# Fitting a minibinder to the N-terminal domain of Stn1

The surface this binder covers runs from an aromatic loop and its neighbouring strands across to helices rich in charged side chains. It belongs to the CST complex subunit Stn1 N-terminal domain-containing protein from Eurotiales.

Target sequence: MAPYVRPITTITSNSAKNNYHDAEQLTFYPAFCFKASPTHFAWVKLATSDIHRLRKRVEFADQGLFFYQNHPIRFANLIGIIIARTDVPRRTILTLDDSSGATIEVVVLKADEPSTSKSTAGIRGRTTNSNTTGEDDTLEEKGIRKEAHVTSTTHSPIDITPLRPGTLFQIKGTLSVFRSTMQVNLERFFPVPDTAAEMRFVEARCRFYLEVLSTPWFVSEGDIETLRLEADEEGEKIEEEQARARRRARRRVEREEKERLKIERAWDREEASREKDARRAREAGGELLRELEAKRKRGRDRMGS

Starting binder, 70 residues: MLSDEQALDIVENKQLFSGNALEIRSQLRWQAKDRSPEARRELLRIAADGDFDDPEAVQAAVRAALEAAS

Backbone model:
Amino acid sequence: MAPYVRPITTITSNSAKNNYHDAEQLTFYPAFCFKASPTHFAWVKLATSDIHRLRKRVEFADQGLFFYQNHPIRFANLIGIIIARTDVPRRTILTLDDSSGATIEVVVLKADEPSTSKSTAGIRGRTTNSNTTGEDDTLEEKGIRKEAHVTSTTHSPIDITPLRPGTLFQIKGTLSVFRSTMQVNLERFFPVPDTAAEMRFVEARCRFYLEVLSTPWFVSEGDIETLRLEADEEGEKIEEEQARARRRARRRVEREEKERLKIERAWDREEASREKDARRAREAGGELLRELEAKRKRGRDRMGS
Amino acid sequence: MLSDEQALDIVENKQLFSGNALEIRSQLRWQAKDRSPEARRELLRIAADGDFDDPEAVQAAVRAALEAAS
């Protein structure tokens, strides 16, 4: 099976081979073409109602890849009011309403707790935990415990304290589906200072729609051929670089192992030397003790008398 | 058609998704095709010669090239 190759000419040239099409005969280009897309690597400004209409294609394995018409989209850029904030064990869920007729869940991962934090509830009297248990319990009773959050792509720390119900924010994130519903995985957020800034965002969103999204993405046959050749060359270079990196990593591991063995041999020689010296000291001390005991016995025999 | 914001998104993606420099260089070349001759020349130079281990410097160079051509 060669699932990659779908000749674009088959779609446009009456070929009996059926490339992928939807009901409107849109052409969906292979992944090596996406670097030429105006959308694939962009933070695409979208209304939440449009996000819910994005289509998933079975031909593409990438779980975060969706389509507006045939435009490949991975990254969303939205503006709206946070209307709900819910903490669950592994994530915080924000509900964003942009007045487009729909809302969307914006999901933020919680950082993994350190192993010391894991043991706070039933824990032995570690110094930090003994003092902190009282303080942690007090803080949790007062409701001021802060959750640590991370971005889903790089696990970079992100402070979402400002994202409270009633606030207006611009949100950038990746797309995914959970239980058949679109959601946004938070990457960045920005305050929106006033209505003028909000309207400039909406204007830019409309302009991008008119200039890009409203018409199907088109790639000429010549460009597809160029893109295919570049993808083959890049694949060969990447494989060569990976092979070199593996050789460098192996040499580094070998160097580190040799150095570790040198240290071990030096340690073993030093330990053997210390043990030899200790044996000599014990032998000398035992001889001295036998001499002292012999003197004491002679002294007792003289006094016992 | 291609906005300046979108060209800058390409460089940012290296920081977010650990993209390799060969892919980013190729993407810059393709994004330059519809730009003015001056912008295309500078974007192609950045794709060829940029230090993609310093993505902020590359992003600044792309921004400057687009501003100078406008």
């Amino acid at each position: 099976m060669a699932p990659y190759v779908r000749p674009i000419t088959t779609i446009t040239s009456n070929s009996a081979k059926n490339n992928y099409h939807d009901a409107e005969q849109l052409t969906f280009y292979p992944a090596f073409c996406f670097k030429a897309s105006p959308t694939h690597f962009a933070w695409v400004k979208l209304a939440t109602s449009d996000i819910h209409r994005l289509r998933k294609r079975v031909e593409f394995a990438d779980q975060g890849l969706f389509f507006y018409q045939n435009h490949p989209i991975r990254f969303a850029n939205l503006i709206g009011i946070i209307i709900a904030r819910t903490d669950v064990p592994r994530r915080t869920i924000l509900t964003l309403d942009d007045s487009s007729g729909a809302t969307i869940e914006v999901v933020v991962l919680k950082a993994d707790e350190p192993s010391t934090s894991k043991s706070t509830a039933g824990i032995r009297g570690r110094t930090t935990n003994s003092n902190t248990t009282g303080e942690d319990d007090t803080l949790e009773e007062k409701g001021i415990r802060k959750e640590a959050h991370v971005t889903s792509t790089t696990h970079s720390p992100i402070d979402i304290t400002p994202l409270r119900p009633g606030t207006l924010f611009q949100i950038k994130g990746t797309l995914s589906v959970f239980r058949s519903t679109m959601q946004v995985n938070l990457e960045r957020f920005f305050p929106v200072p006033d209505t003028a800034a909000e309207m400039r965002f909406v204007e830019a969103r409309c302009r991008f729609y008119l200039e890009v999204l409203s018409t199907p993405w088109f790639v000429s046959e010549g460009d597809i051929e160029t893109l295919r050749l570049e993808a083959d060359e890049e694949g060969e270079k990447i494989e060569e670089e990976q092979a070199r990196a593996r050789r460098r990593a192996r040499r580094r591991v070998e160097r580190e192992e040799k150095e570790r063995l040198k240290i071990e041999r030096a340690w073993d020689r030093e330990e053997a030397s210390r043990e030899k010296d200790a044996r000599r000291a014990r032998e000398a001390g035992g001889e001295l003790l036998r001499e002292l005991e012999a003197k004491r016995k002679r002294g007792r025999d003289r006094m016992g008398s | 058609m291609l906005s300046d914001e979108q060209a800058l998104d390409i460089v940012e993606n290296k920081q977010l998704f650990s993209g390799n420099a060969l892919e980013i260089r190729s993407q810059l070349r393709w994004q330059a095709k519809d730009r003015s001759p001056e912008a295309r020349r500078e974007l192609l130079r950045i794709a060829a010669d940029g230090d993609f281990d310093d993505p902020e410097a590359v992003q600044a160079a792309v921004r400057a090239a687009l501003e100078a051509a406008s």

The binder's first helix lies along the target's F41, A42, W43 and F75, while its second crosses K35 and the helical stretch from D223 to K237. Every structure and outcome here is a computational prediction, with nothing measured at the bench. Each candidate carries replacements in the binder and is compared with the parent sequence, the best design up to that point.

## M1V, S26D and Q31V

This candidate is a far poorer predicted binder and cannot be placed reliably on the target. Binder M1 has no steady contact, but S26 hydrogen-bonds to the target's K35, E230 and E234, and Q31 to the backbone of K35 and S37. Aspartate probably sits badly beside those glutamates, and valine's side chain cannot hydrogen-bond.

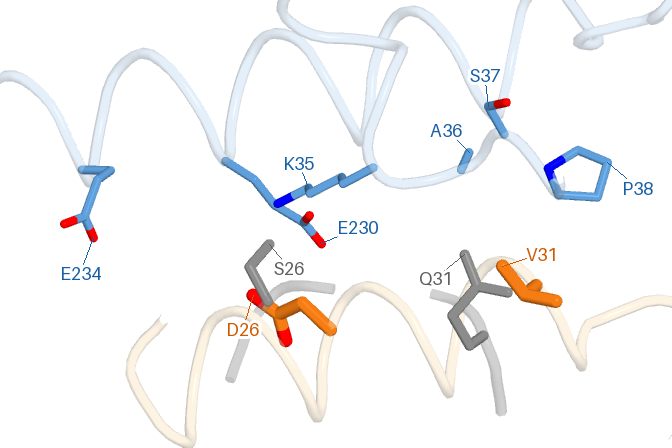
S26D and Q31V near target K35, S37, E230 and E234, with old side chains gray, new ones orange and target residues blue. These views use one predicted model apiece and draw its polar contacts as dashes; the discussion ignores those that don't recur across predictions.

## D9E, K33R and E38D

Together these are predicted to stabilize the complex greatly, and all enter the parent sequence. Binder K33 only grazes target D223, whereas arginine forms a salt bridge, plausibly through its longer reach. E9 keeps aspartate's hydrogen bond to the target's W43 backbone but leaves A42, and position 38 stays clear of the interface.

The binder also shifts: its N13 gains target W43 and its K14 meets F41, while its E5 and Q6 release K45 and P38, respectively. No single replacement can take the credit.

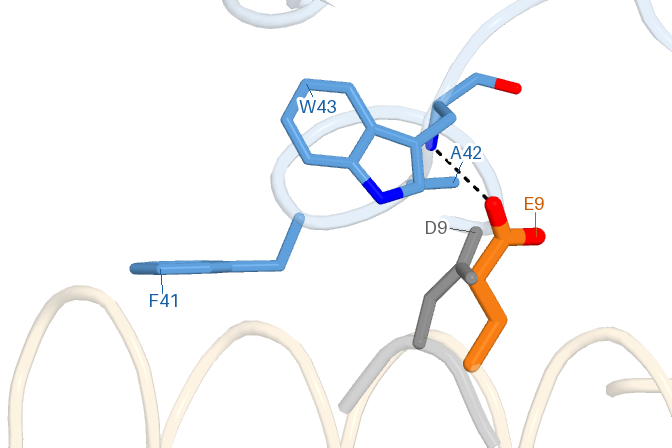
D9E beside target F41, A42 and W43.

## L2I and F17Y

The pair is predicted to be beneficial and is carried forward. Binder I2 rests on target P38 as leucine does, and binder Q6 recovers its hold on that proline. Y17 keeps phenylalanine's contacts with target W43, F75, T153 and E187 and adds T154. A ring with a polar tip seems suited to this mixed aromatic and polar patch.

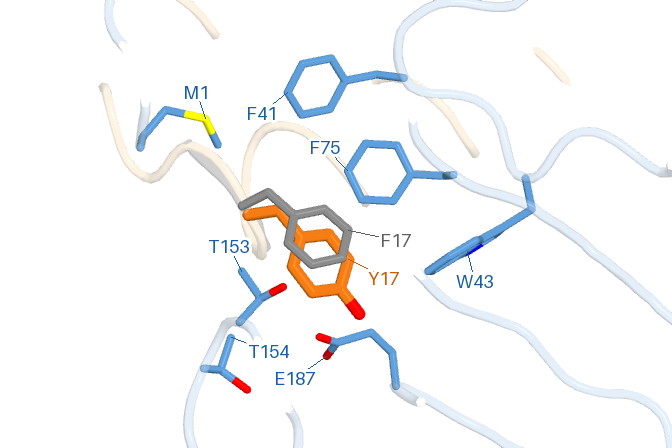
F17Y among target W43, F75, T153, T154 and E187.

## I2L and K14R

This candidate scores far below the parent sequence. Leucine still touches target P38, but arginine loses the contact that binder K14 makes with target F41. The binder moves, pulling its I10 off target A42 and its Y17 off W43 and T153. Even conservative replacements can apparently unseat the first helix.

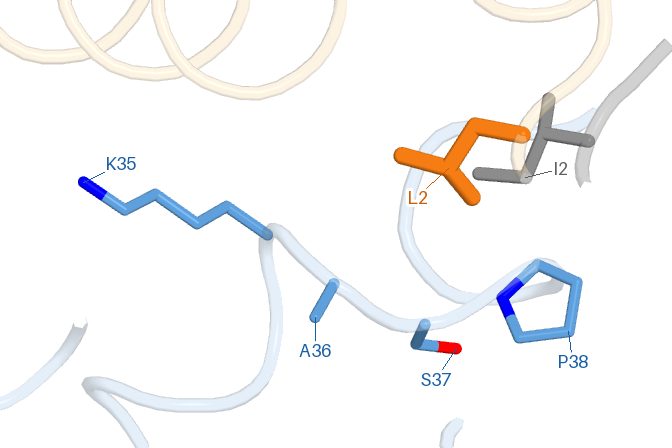
I2L beside target A36, S37 and P38.

## L16R, Y17F and I24P

The combination is predicted to be highly damaging. Binder L16 merely brushes target T154, while arginine brings positive charge close to target R188. F17 retains only F75 of tyrosine's partners. Position 24 makes no steady contact either way, but proline could distort the second helix.

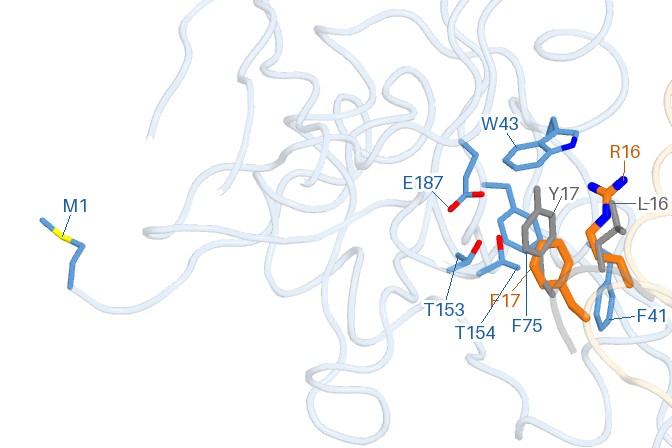
Y17F and L16R near target W43, F75, T153 and E187.

## I2Y and Y17I

A large destabilization of the complex is predicted. Binder Y2 keeps target P38, adds S37 and hydrogen-bonds to the A36 backbone. I17, however, reaches only target F41 and F75, giving up W43, T153, T154 and E187. Isoleucine is probably too short to span the patch an aromatic ring covers.

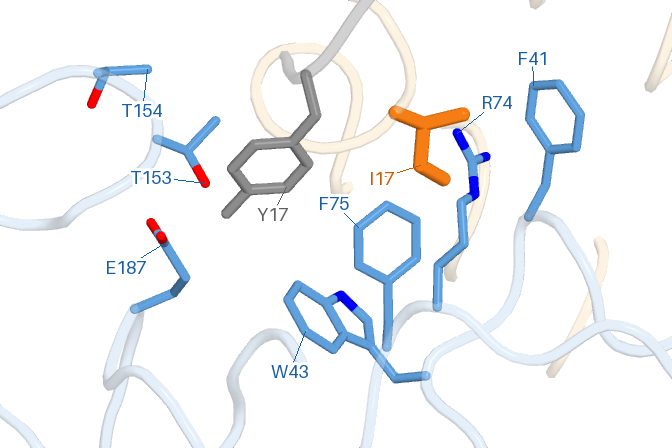
Y17I near target F41, W43, F75 and T153.

## I2M and W30L

These yield a much poorer predicted binder, with no dependable placement. In the parent sequence, I2 touches only target P38, whereas W30 spreads across K35, A36, D223 and L227. Losing that broad ring, which links separate segments of the target, is the likelier cause.

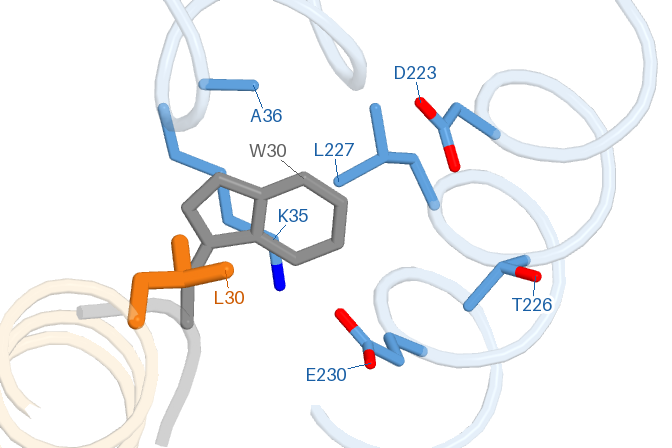
W30L near target K35, A36, D223 and L227.

## S3T, K14L and Y17F

This set is predicted to be deleterious. Binder position 3 stays off the target, L14 preserves lysine's contact with target F41, and F17 keeps tyrosine's partners except T154. Farther away, binder Q6 loses target P38 and binder L22 loses I238, so the cost may be distributed.

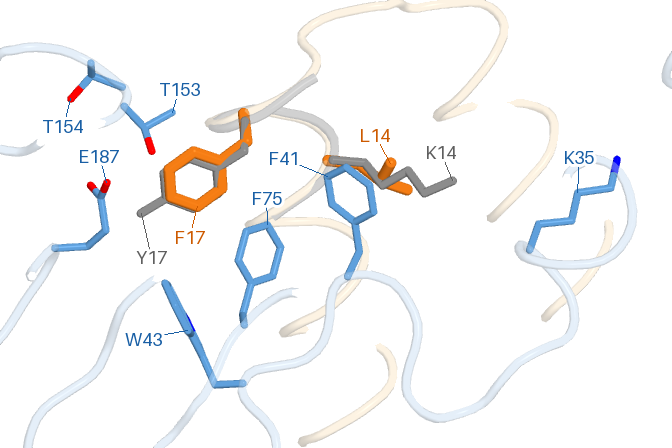
Y17F and K14L near target F41, W43, F75 and T154.

## K14L and Y17F

The pair scores below the parent sequence, so the preceding loss does not require S3T. Both new side chains keep their predecessors' target partners. Binder Q6 lies less closely against target P38, while binder E9 gains a salt bridge to K172. The contacts do not clearly explain the result.

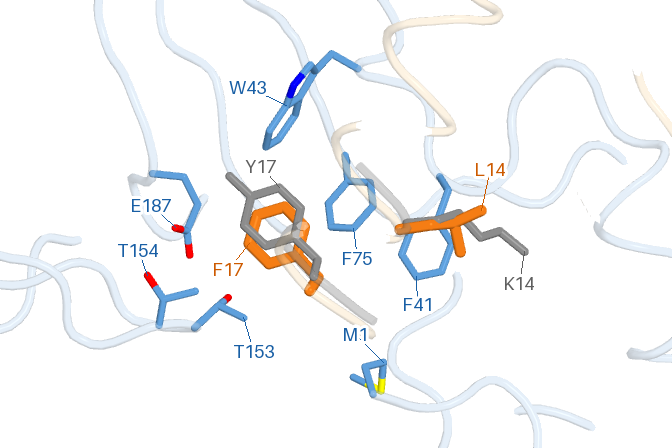
Y17F and K14L beside target F41, W43, T153 and E187.

## N13T, S18M and L22K

These are predicted to be strongly deleterious. Binder T13 keeps asparagine's hydrogen bonds to target F41 and W43 but leans toward F75, and M18 touches F41 as serine does. Binder L22 lies against target K237, I238 and E241; lysine trades these for a salt bridge to E234, which loses its bond to binder S26. The new charge pair may be poor compensation for leucine's nonpolar contact.

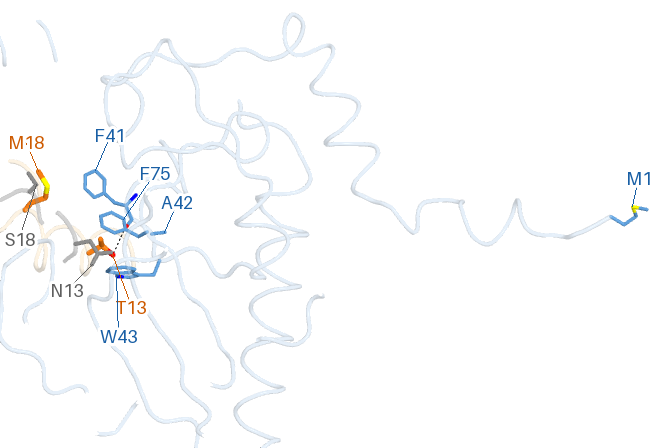
N13T and S18M beside target F41, W43 and F75.

## L16Y and L22H

The candidate is predicted to destabilize the complex severely. Unlike the peripheral leucine, binder Y16 engages target W43, T153 and E187. H22 keeps target I238 and hydrogen-bonds to E241 but leaves K237. The binder shifts, its I10 coming off target A42 and its N13 no longer lying against F41, which suggests that the new contacts displace more useful ones.

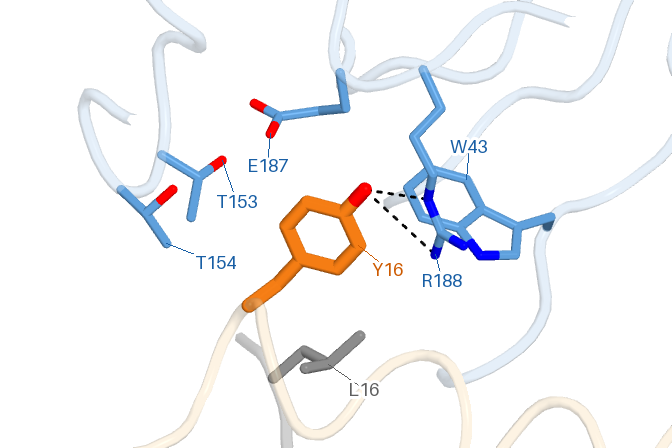
L16Y near target W43, T153 and E187.

## E9G and S26G

The glycines make a poorer predicted binder. Binder position 9 gives up its contact and hydrogen bond with target W43, and position 26 its hydrogen bonds to K35 and E234. Glycine offers no side chain to replace these and may also loosen both helices.

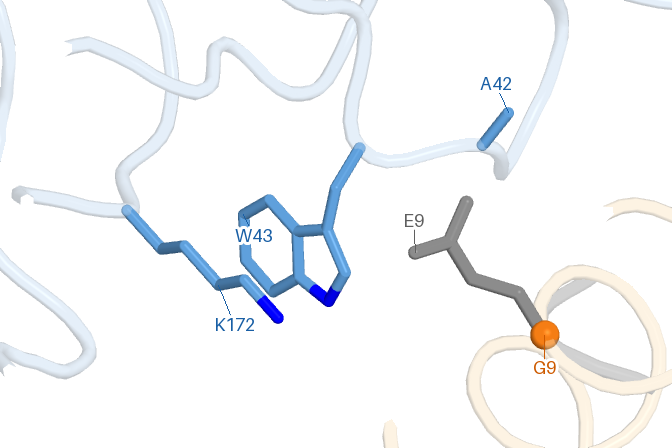
E9G near target A42, W43 and K172.

## Q6V and R33W

This pair is predicted to be very damaging, and the binder's position becomes uncertain. Valine cannot reproduce the hydrogen bond from binder Q6 to the target's P38 backbone, and tryptophan lacks the charge that pairs binder R33 with target D223. Either loss could matter.

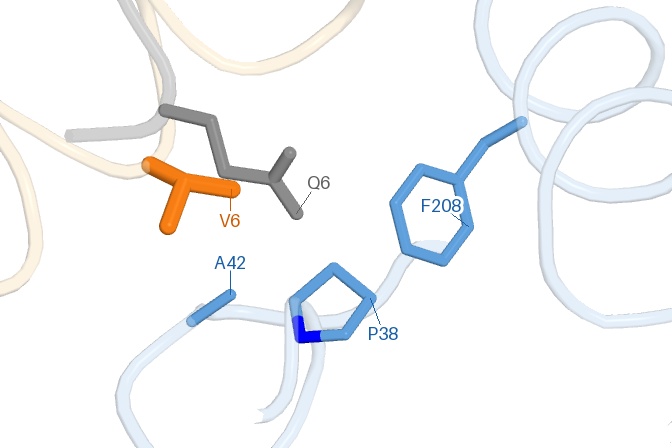
Q6V near target P38, A42 and F208.

## E9N and I10L

The result scores far below the parent sequence. Binder N9 has no steady partner where glutamate holds target W43, and L10 keeps isoleucine's contact with F41 but not A42. The binder slides, and its I2, N13 and K14 also lose contacts along the target loop. The fit here appears sensitive to side-chain shape.

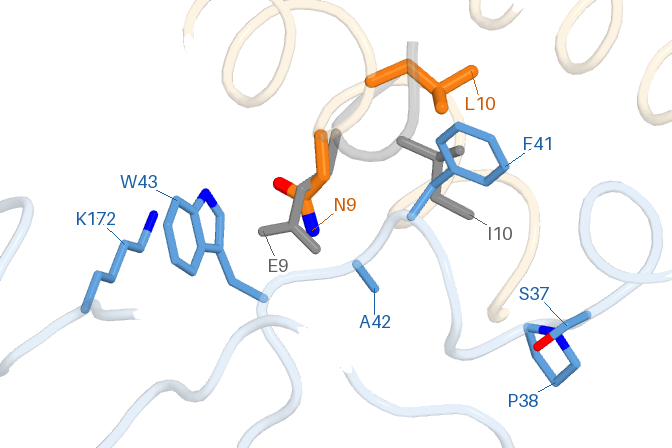
I10L and E9N near target F41, A42 and W43.

## Q6I, S26K and Q27W

Together these give a far poorer predicted binder. Binder I6 leaves target P38 for F208, and K26 swaps serine's hydrogen bonds for a salt bridge to target E234. W27 abandons glutamine's bond to the target's K35 backbone and meets F41. The added bulk may be what shifts the binder, separating its E9 from target W43.

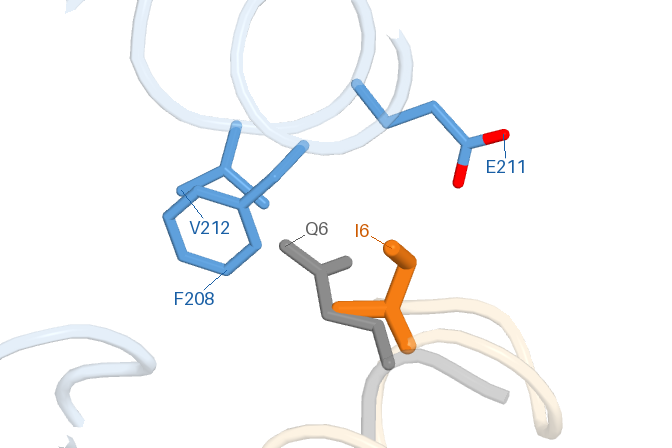
Q6I near target F208, E211 and V212, with the old binder laid onto the new pose.

## Q6E and W30Y

These replacements are predicted to be deleterious. Binder E6, lacking glutamine's hydrogen-bond donor, moves from target P38 to F208. Y30 retains target K35, A36 and L227 but loses D223, as does binder R33. The smaller ring seems only a partial substitute for tryptophan.

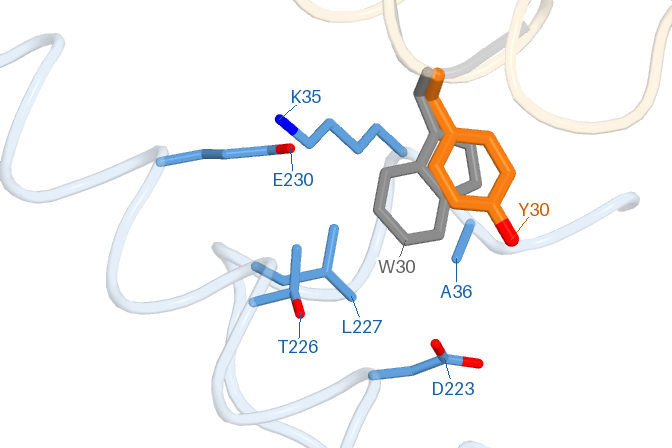
W30Y among target K35, A36, D223 and L227.

## The design with L2I, D9E, F17Y, K33R and E38D

The third candidate is the best overall, a far better predicted binder than the starting design, with a confidently modelled interface.

Final sequence: MISDEQALEIVENKQLYSGNALEIRSQLRWQARDRSPDARRELLRIAADGDFDDPEAVQAAVRAALEAAS

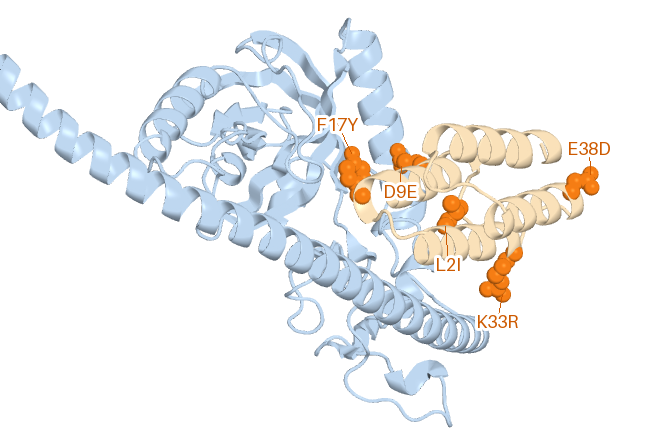
The final complex, with the target pale blue, the binder pale orange and side chains that differ from the start as orange spheres.

## What this target wants

Because replacements always come in groups, individual preferences remain inferences. Along the target loop, the predictions favor binder I2 and Q6 against P38, a branched I10 over F41 and A42, and K14 against F41. They favor polar E9 and N13 for hydrogen bonds to the loop, and an aromatic residue at binder position 17, preferably tyrosine, spanning target W43, F75, T153, T154 and E187.

On the binder's second helix, they favor nonpolar L22 against target I238, a small hydroxyl at 26 between K35 and E234, and Q27 bonded to the K35 backbone. A large ring at binder position 30 should link target K35 and A36 to L227, with arginine at 33 pairing with D223.

The predictions argue against shrinking those aromatic side chains, putting glycine at contact positions, placing charge at 22 or 26, or enlarging 16. A new salt bridge or extra contact is a poor bargain when it comes with the first helix losing its hold on target F41 and W43.